# Designing a nanobody against 2-C-methyl-D-erythritol 2,4-cyclodiphosphate synthase

The target is 2-C-methyl-D-erythritol 2,4-cyclodiphosphate synthase from *Pelotomaculum thermopropionicum*.

Target sequence: MRVGFGYDVHKLVEGRPLVLGGVSIPFVKGLLGHSDADVLAHAVMDALLGAAGAGDIGRHFPDNDGRYKGISSMKLLARVGDILSRQGLAVVNIDSVVVAQGPKLSPFIEEMQKRMAGALQIQPSQVSVKATTTEGLGFAGKGEGIAAYAVALVHKTGQAAT

Starting nanobody, numbered sequentially along the chain: QVQLVESGGGSVQAGGSLRLSCAASGSVSKINIAGWYRQAPGKQRELVAAIFTDGWTDYADFVKGRFTISRDNAKNTVYLQMNSLKPEDTAVYYCKAWISVDGSETSYESYWGQGTQVTVSS

The predicted pose of the binder on its target:
């Protein structure tokens, strides 16, 4: 059993779409970044890569690489799944939290779980997404950005199950 | 199955008003979340206004209090009241709605309308 942890944060700006866990959220601000800036997917990728001992998202998908400009983070997440598979690792489960003052995210959580699980070719029950505010405190509470945290548990393929 | 049909588009002179309607038909218990989007030729579709389950609303800065989104679940209809229209508001307007599959607060299906043209002449 191997554990990984991921954290990511992106600035909220006007005129960009808001994408979280592969789901477009109806909000007038979106996250700034080179890709689709899906902060939740990025935290999950870092957790998975960390569990594999394979570094972080920036090592595998550099911001200065034009191949990744505007790319869907679900495609990047699928590539992370391939990295794990090639190392003989399988996902046990993923737990995560999105830290955002707004919009209310509860209506979209199930679809986020389905989309991320689909990209990794695992069951939706293996992916948990939660949302919370900071009670108006700090950058998240002031609507300046959104943060995400993720923890991933993986195991070696073909290892005796307990 | 659910269909969304937009209506109320058309041509208007600058400073005029239009009211867009988006009616949901089929197996609809209620419209939980809805948004109005617009797409001008050669541009990406952009959010204009959204209304959430609890009545919370969000508006793009370019509307600056000129537009009002509302919802009438008795009629399964979402509205966009557009006042003080400008030539820059010329676009195809699309409605998107998130509708509960089984009355669940956490399991929604989303649907797009086919769009309605709004043309504002100077």
């Amino acid at each position: 059993m191997r554990v990984g942890f991921g954290y990511d944060v992106h600035k909220l700006v006007e005129g960009r779409p808001l994408v979280l866990g592969g789901v477009s959220i109806p909000f007038v601000k979106g996250l700034l970044g080179h890709s689709d800036a899906d902060v939740l997917a990025h935290a999950v990728m870092d957790a998975l890569l960390g569990a594999a001992g394979a570094g972080d998202i920036g090592r595998h998908f550099p911001d200065n690489d034009g191949r990744y400009k505007g790319i869907s983070s679900m495609k990047l997440l699928a590539r992370v799944g391939d990295i794990l598979s090639r190392q003989g690792l399988a996902v046990v489960n993923i737990d995560s939290v999105v830290v955002a003052q707004g919009p209310k995210l509860s209506p979209f959580i199930e679809e986020m779980q389905k989309r991320m699980a689909g990209a990794l070719q695992i069951q939706p029950s293996q992916v948990s997404v939660k949302a919370t505010t900071t009670e108006g405190l700090g950058f998240a509470g002031k609507g300046e950005g959104i943060a995400a945290y993720a923890v991933a548990l993986v195991h070696k393929t073909g290892q005796a199950a307990t | 199955q659910v269909q969304l049909v937009e209506s109320g588009g058309g041509s208007v002179q600058a400073g005029g008003s239009l009211r867009l309607s988006c009616a949901a038909s089929g197996s609809v218990s209620k419209i939980n979340i809805a948004g109005w989007y617009r797409q001008a030729p050669g541009k990406q579709r952009e959010l204009v206004a959204a209304i959430f389950t609890d009545g919370w609303t969000d508006y793009a800065d370019f509307v600056k209090g000129r537009f009002t989104i509302s919802r009438d679940n008795a009629k399964n209809t979402v509205y966009l009241q557009m006042n003080s229209l400008k030539p820059e508001d010329t676009a195809v307007y699309y409605c998107k709605a998130w509708i509960s599959v089984d009355g669940s607060e956490t399991s929604y299906e989303s649907y797009w309308g086919q769009g309605t043209q709004v043309t504002v002449s100077s």

Every structure and outcome described here is computed, not measured.

## 1. Trp56Phe

The binder's Trp56, in CDR2, rests against the target's Phe27. Can a smaller aromatic ring do the same job?

Predicted binding is about the same, and the starting design stays. Phe56 makes no lasting contact, the binder's Phe52 leaves target Pro103 and Phe108, and its Asp58 loses a hydrogen bond to the backbone of target Val28. The binder's Trp98 gains one to target Glu111, which may partly compensate.

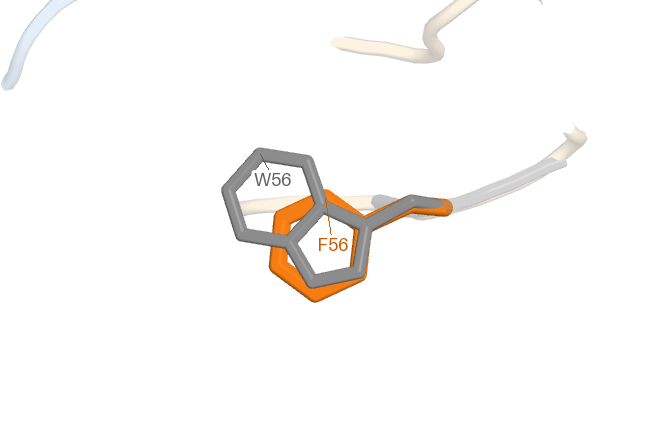
Trp56Phe, with the old binder laid onto the new pose, the old side chain in gray and the new in orange; target residues, blue in these close-ups, are too distant to be drawn. Each close-up shows one of several predicted models, with close polar atoms joined by dashes; the text follows the consensus of the predictions, so the two can differ.

## 2. Trp56Phe, Trp98Leu and Ser107Arg

In the binder's CDR3, Trp98 lies against target Pro26 and Phe108, and Ser107 hydrogen-bonds to target Glu110. What happens if both change along with Trp56, the partner of target Phe27?

Predicted affinity falls, and the variant cannot be placed reliably on the target. Trp56Phe alone made little difference, so suspicion rests on the CDR3 mutations, which this variant cannot separate.

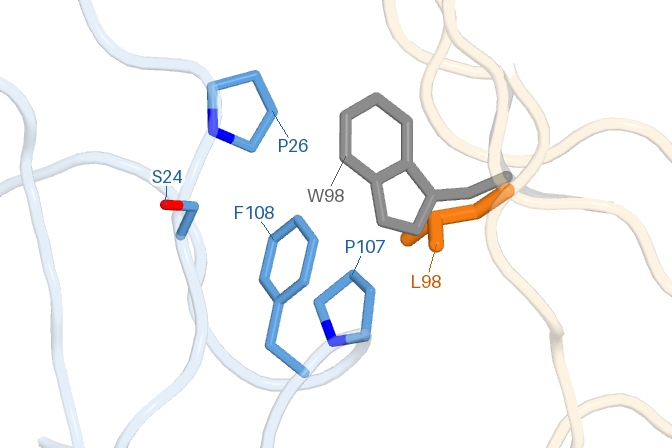
Trp98Leu, with the variant laid onto the earlier design's pose, beside target Ser24, Pro26, Pro107 and Phe108.

## 3. Tyr108Leu

The binder's Tyr108, also in CDR3, leans on Pro107 in a target helix. How does leucine fare in its place?

Predicted binding is much stronger, making this the best design so far. Leu108 only grazes Pro107, so added contact does not explain the gain. Perhaps the smaller side chain lets the loop settle more comfortably against the helix.

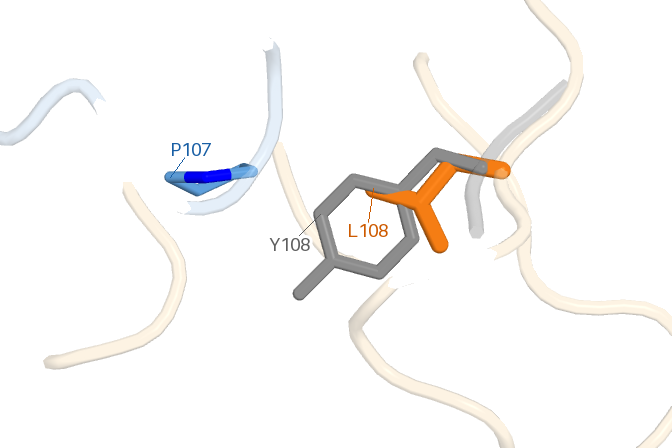
Tyr108Leu beside target Pro107.

## 4. Ala50Pro

Ala50, in the binder's CDR2, touches Pro26 in a target loop. What does a proline do here?

The modelled interface improves, and the mutation is carried forward. Pro50 meets the same target residue. Its compact ring probably offers a little more nonpolar surface to Pro26, and it may also steady the binder's backbone.

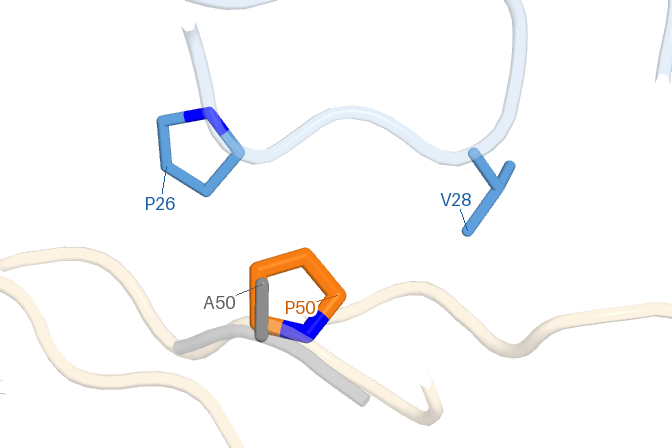
Ala50Pro near target Pro26 and Val28.

## 5. Phe52Ser

The binder's Phe52 reaches from CDR2 to target Pro26, Pro103 and Phe108. Can a small polar residue stand in?

Predicted affinity drops sharply, and no dependable pose emerges. Those target residues form a hydrophobic patch assembled from separate stretches of chain, and serine is presumably too short and too polar to cover it.

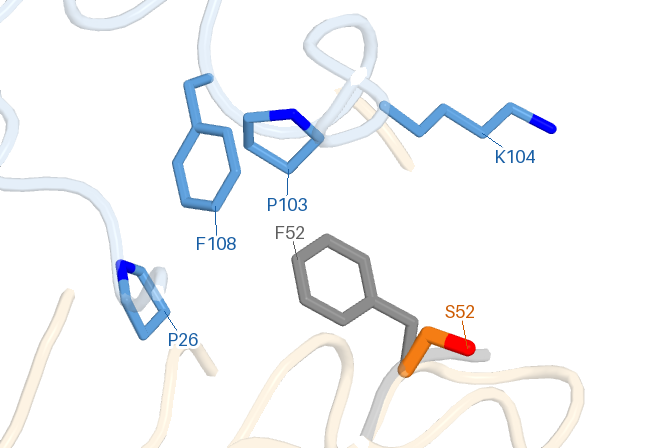
Phe52Ser among target Pro26, Pro103, Lys104 and Phe108.

## 6. Asp54Asn

Asp54, in the binder's CDR2, forms a salt bridge with target Lys104. What if the shape is kept and the charge removed?

Predicted binding is far weaker, with the nanobody's placement left uncertain. Asparagine can hydrogen-bond but cannot form a salt bridge, so the negative charge facing Lys104 seems to matter in this design.

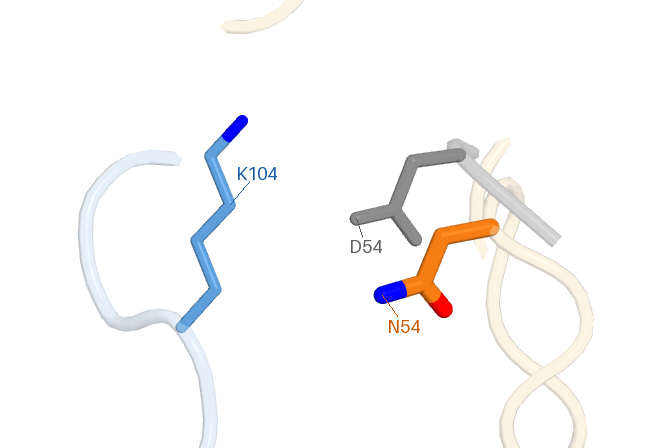
Asp54Asn beside target Lys104.

## 7. Ile33Leu, Asp54Thr and Thr106Ile

The binder's Ile33, in CDR1, contacts target Pro107 and Phe108, while its Asp54 pairs with target Lys104. Its Thr106, in CDR3, skims target Ser106, Pro107 and Glu110. How do mutations at all three add up?

The modelled interface deteriorates severely, and no trustworthy arrangement is found. Threonine removes the same charge that asparagine did, which could be enough, but the other mutations may contribute.

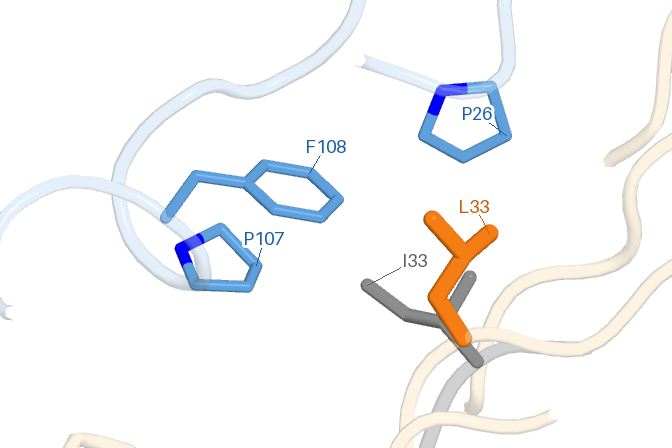
Ile33Leu, with the variant laid onto the earlier design's pose, near target Pro26, Pro107 and Phe108.

## 8. Pro50Tyr

The binder's Pro50 sits against target Pro26. What does a large aromatic side chain bring to that spot?

A steep decrease in predicted affinity follows, and the pose becomes unreliable. Alanine and proline both fit here, so the likely trouble is bulk: tyrosine may hold the two surfaces apart.

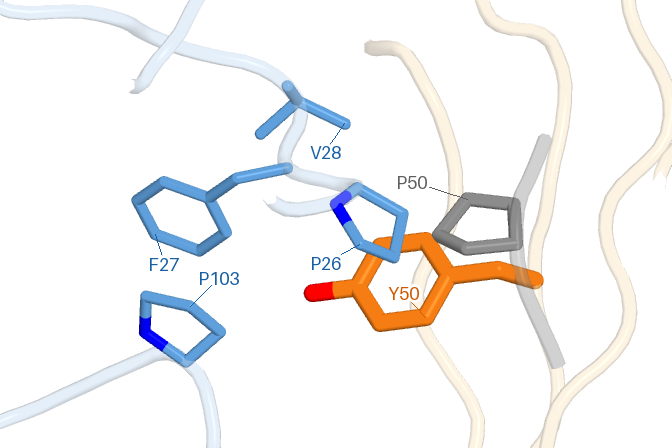
Pro50Tyr near target Pro26, Phe27, Val28 and Pro103.

## 9. Pro50Leu and Phe52Leu

The binder's Pro50 and Phe52 share target Pro26, and Phe52 also reaches target Pro103 and Phe108. Will two leucines serve?

Predicted binding is much weaker, again without a convincing pose. Both positions remain nonpolar, which suggests that shape matters too. Leucine may crowd position 50, fail to replace the flat ring at 52, or both.

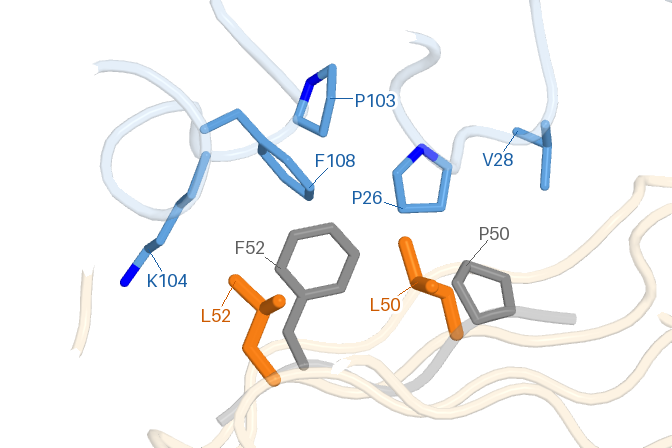
Phe52Leu and Pro50Leu among target Pro26, Val28, Pro103, Lys104 and Phe108.

## 10. Ile31Val and Phe52Tyr

Ile31, in the binder's CDR1, has no consistent target partner, whereas its Phe52 covers target Pro26, Pro103 and Phe108. What comes of trimming the first and adding a hydroxyl to the second?

Predicted affinity rises, and both mutations join the best design so far. Tyr52 keeps the ring's contacts and adds a hydrogen bond to the backbone of Pro26, while Val31 stays out of the interface. The new bond is a plausible cause, though neither mutation is tested alone.

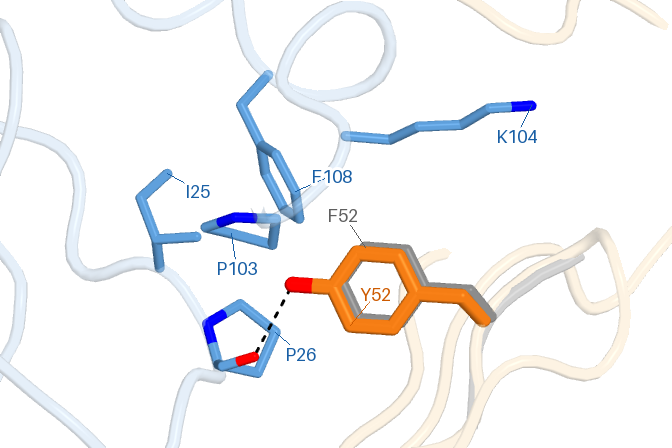
Phe52Tyr with target Ile25, Pro26, Pro103, Lys104 and Phe108.

## 11. Ile33Lys

The binder's Ile33 nestles against target Pro107 and Phe108. How does a long, charged side chain behave there?

Predicted affinity decreases greatly, and the complex cannot be modelled with confidence. Lysine would probably bring its charge against a nonpolar surface, shedding water with no acidic partner to repay the cost.

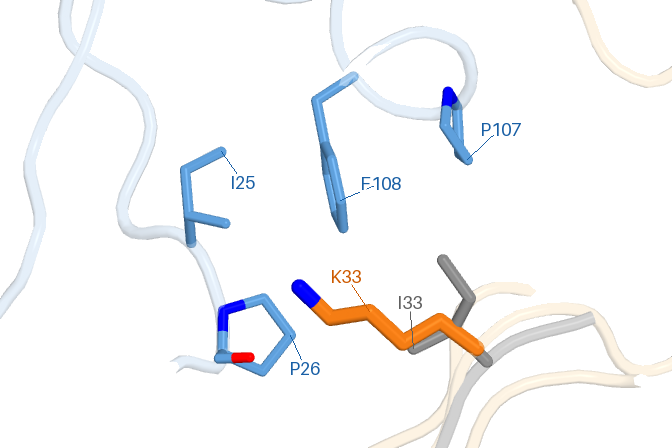
Ile33Lys, with the variant laid onto the earlier design's pose, near target Ile25, Pro26, Pro107 and Phe108.

## 12. Thr106Ile

The binder's Thr106 lightly brushes target Ser106, Pro107 and Glu110. What does isoleucine do on its own?

Predicted binding is essentially unchanged, so threonine stays. Ile106 keeps only a faint contact with Glu110, as befits a position on the rim. This suggests that the loss in variant 7 came mainly from its other mutations.

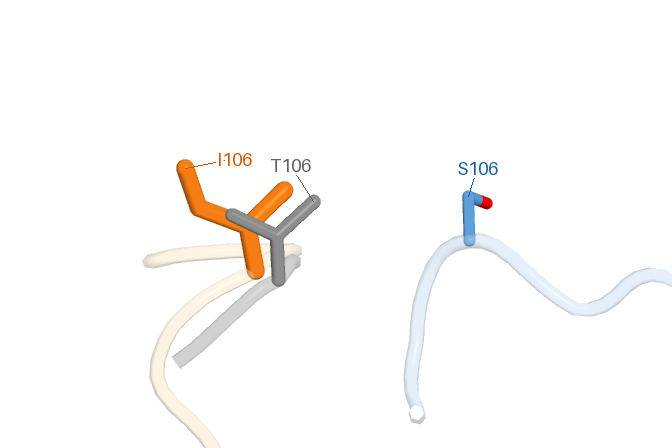
The binder's Thr106Ile beside target Ser106.

## 13. Tyr59Val

Tyr59, in the binder's CDR2, just reaches target Val28. Does its ring matter?

Predicted affinity holds level, and the mutation is not kept. Val59 makes the same marginal contact, so the ring appears to add little to this interface.

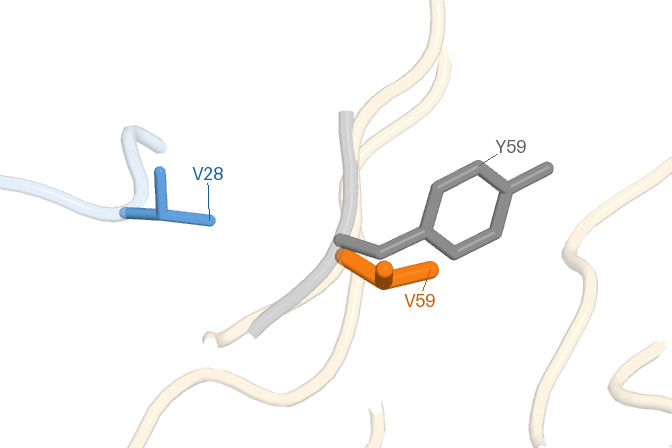
Tyr59Val near target Val28.

## 14. Trp98Leu

The binder's Trp98 spans target Pro26 and Phe108. What does leucine do here when nothing else changes?

The modelled interface deteriorates badly, leaving no credible pose. Tryptophan's broad double ring links a target loop to a target helix, and leucine is probably too small to do so. The same mutation may well explain the loss in variant 2.

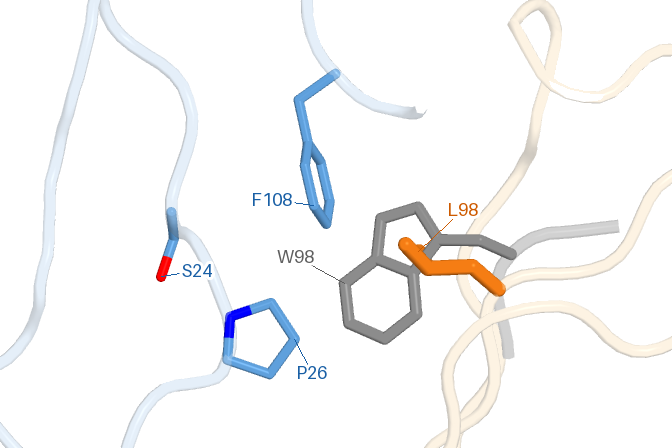
Trp98Leu near target Ser24, Pro26 and Phe108.

## 15. Ile33Val, Trp56Phe and Val101Leu

The binder's Ile33 meets target Pro107 and Phe108, its Trp56 meets target Phe27, and its Val101, in CDR3, has no regular partner. What is the effect of conservative mutations at all three?

Predicted binding is stronger, and this variant becomes the best design so far. Val33 and Phe56 keep their predecessors' contacts, and Leu101 makes no steady one. The contacts do not explain the gain, and no single mutation can claim it. Unlike in variant 1, Phe56 now stays against Phe27, so its behavior seems to depend on the surrounding residues.

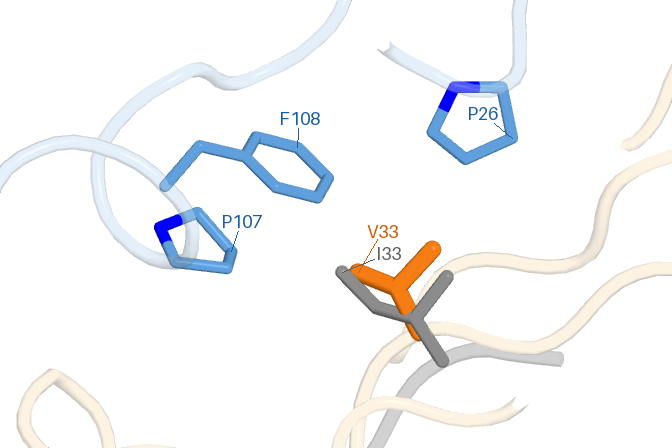
Ile33Val near target Pro26, Pro107 and Phe108.

## 16. Pro50Ser

The binder's Pro50 still lies against target Pro26. How does a small residue that can donate a hydrogen bond compare?

Predicted affinity falls, and proline stays. Yet Ser50 keeps the contact and hydrogen-bonds to the backbone of Pro26, while the binder's Asp58 gains contact with target Phe27 and a hydrogen bond to the backbone of target Val28. Extra hydrogen bonds are no guarantee, and proline's rigidity and nonpolar ring may be worth more.

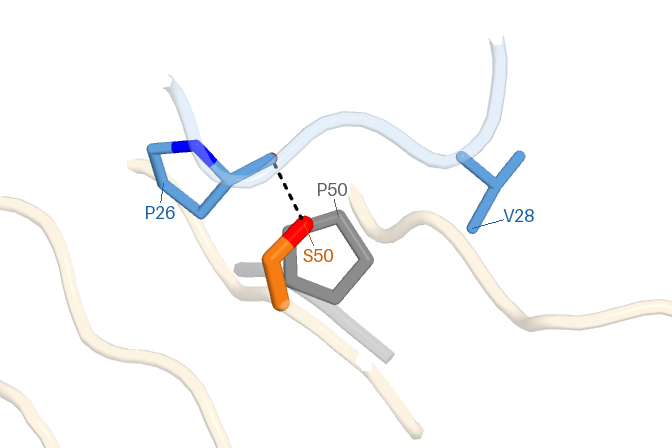
Pro50Ser near target Pro26 and Val28.

## 17. Glu105Thr and Ser110His

In the binder's CDR3, Glu105 glances off target Pro107, and Ser110 has no stable contact. What follows from mutating this peripheral pair?

Predicted binding is far weaker. Thr105 makes slight contact with target Phe108, and His110 remains unengaged, which hardly accounts for so large a loss. An altered CDR3 conformation is possible, but neither mutation can be singled out.

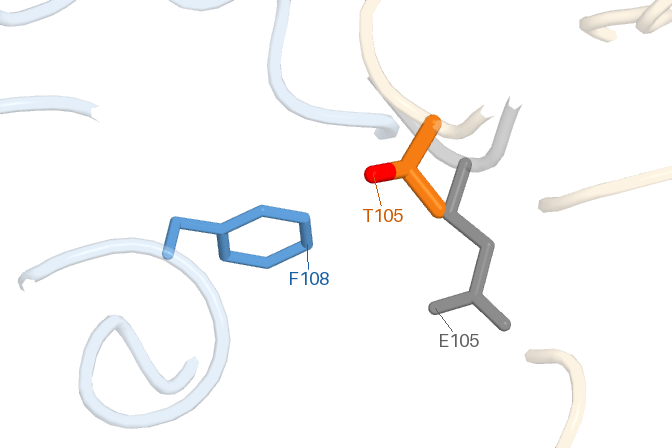
Glu105Thr, with the old binder laid onto the new pose, near target Phe108.

## 18. Phe56Tyr

The binder's Phe56 rests on target Phe27. Does a hydroxyl make a difference at this position?

Predicted affinity barely moves, and phenylalanine is retained. Tyr56 keeps the contact with Phe27 and gains no hydrogen bond to the target, so the ring seems to be what counts.

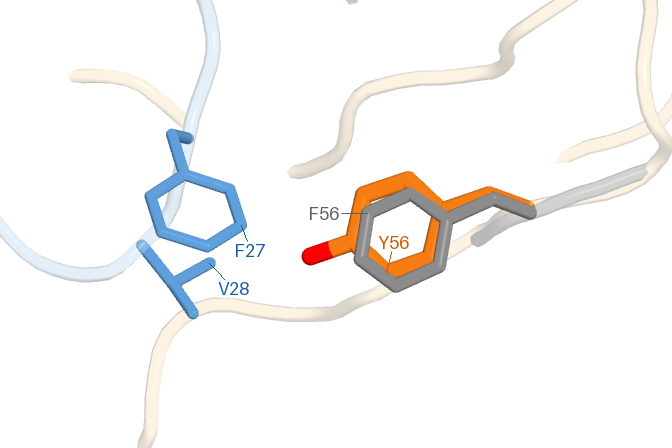
Phe56Tyr beside target Phe27 and Val28.

## What the target wants from a binder

The best design overall is variant 15, which carries Ile31Val, Ile33Val, Ala50Pro, Phe52Tyr, Trp56Phe, Val101Leu and Tyr108Leu. Its interface is modelled with confidence, and its predicted binding is much stronger than that of the starting nanobody.

Final sequence: QVQLVESGGGSVQAGGSLRLSCAASGSVSKVNVAGWYRQAPGKQRELVAPIYTDGFTDYADFVKGRFTISRDNAKNTVYLQMNSLKPEDTAVYYCKAWISLDGSETSLESYWGQGTQVTVSS

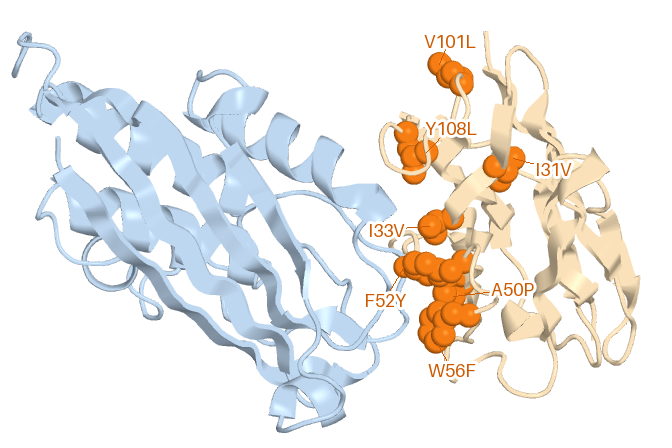
The final complex, with the target in pale blue, the binder in pale orange and the side chains that differ from the start as orange spheres.

The predictions favor a binder that covers the largely nonpolar surface formed by target Pro26, Phe27, Val28, Pro103, Pro107 and Phe108. Large aromatics suit its center: Trp98 across Pro26 and Phe108, and Tyr52 against Pro103 and Phe108, with a hydrogen bond to the backbone of Pro26. Beside them, binder position 50 does best with a compact proline, and position 33 suits valine or isoleucine. Leucine is preferred to tyrosine at 108, where it rests on target Pro107 in the final model. Position 56 accepts each aromatic tried opposite target Phe27, and the framework's Leu47 lies along target residues 26 to 28.

At the edges, the binder's Ser107 hydrogen-bonds to target Glu110 and its Asp58 touches target Val28. The predictions also favor keeping Asp54, since both variants that removed its charge fared badly, although its salt bridge to target Lys104 is not among the final model's contacts. The binder's Asp61 remains near the like-charged target Glu14, a possible repulsion left untested.

The predictions argue against shrinking the rings at binder positions 52 and 98, putting bulk or serine at 50, and placing lysine at 33. Positions 59 and 106 tolerate the mutations tried, but the loss from changing 105 and 110 together warns that a residue with little target contact is not always free to vary.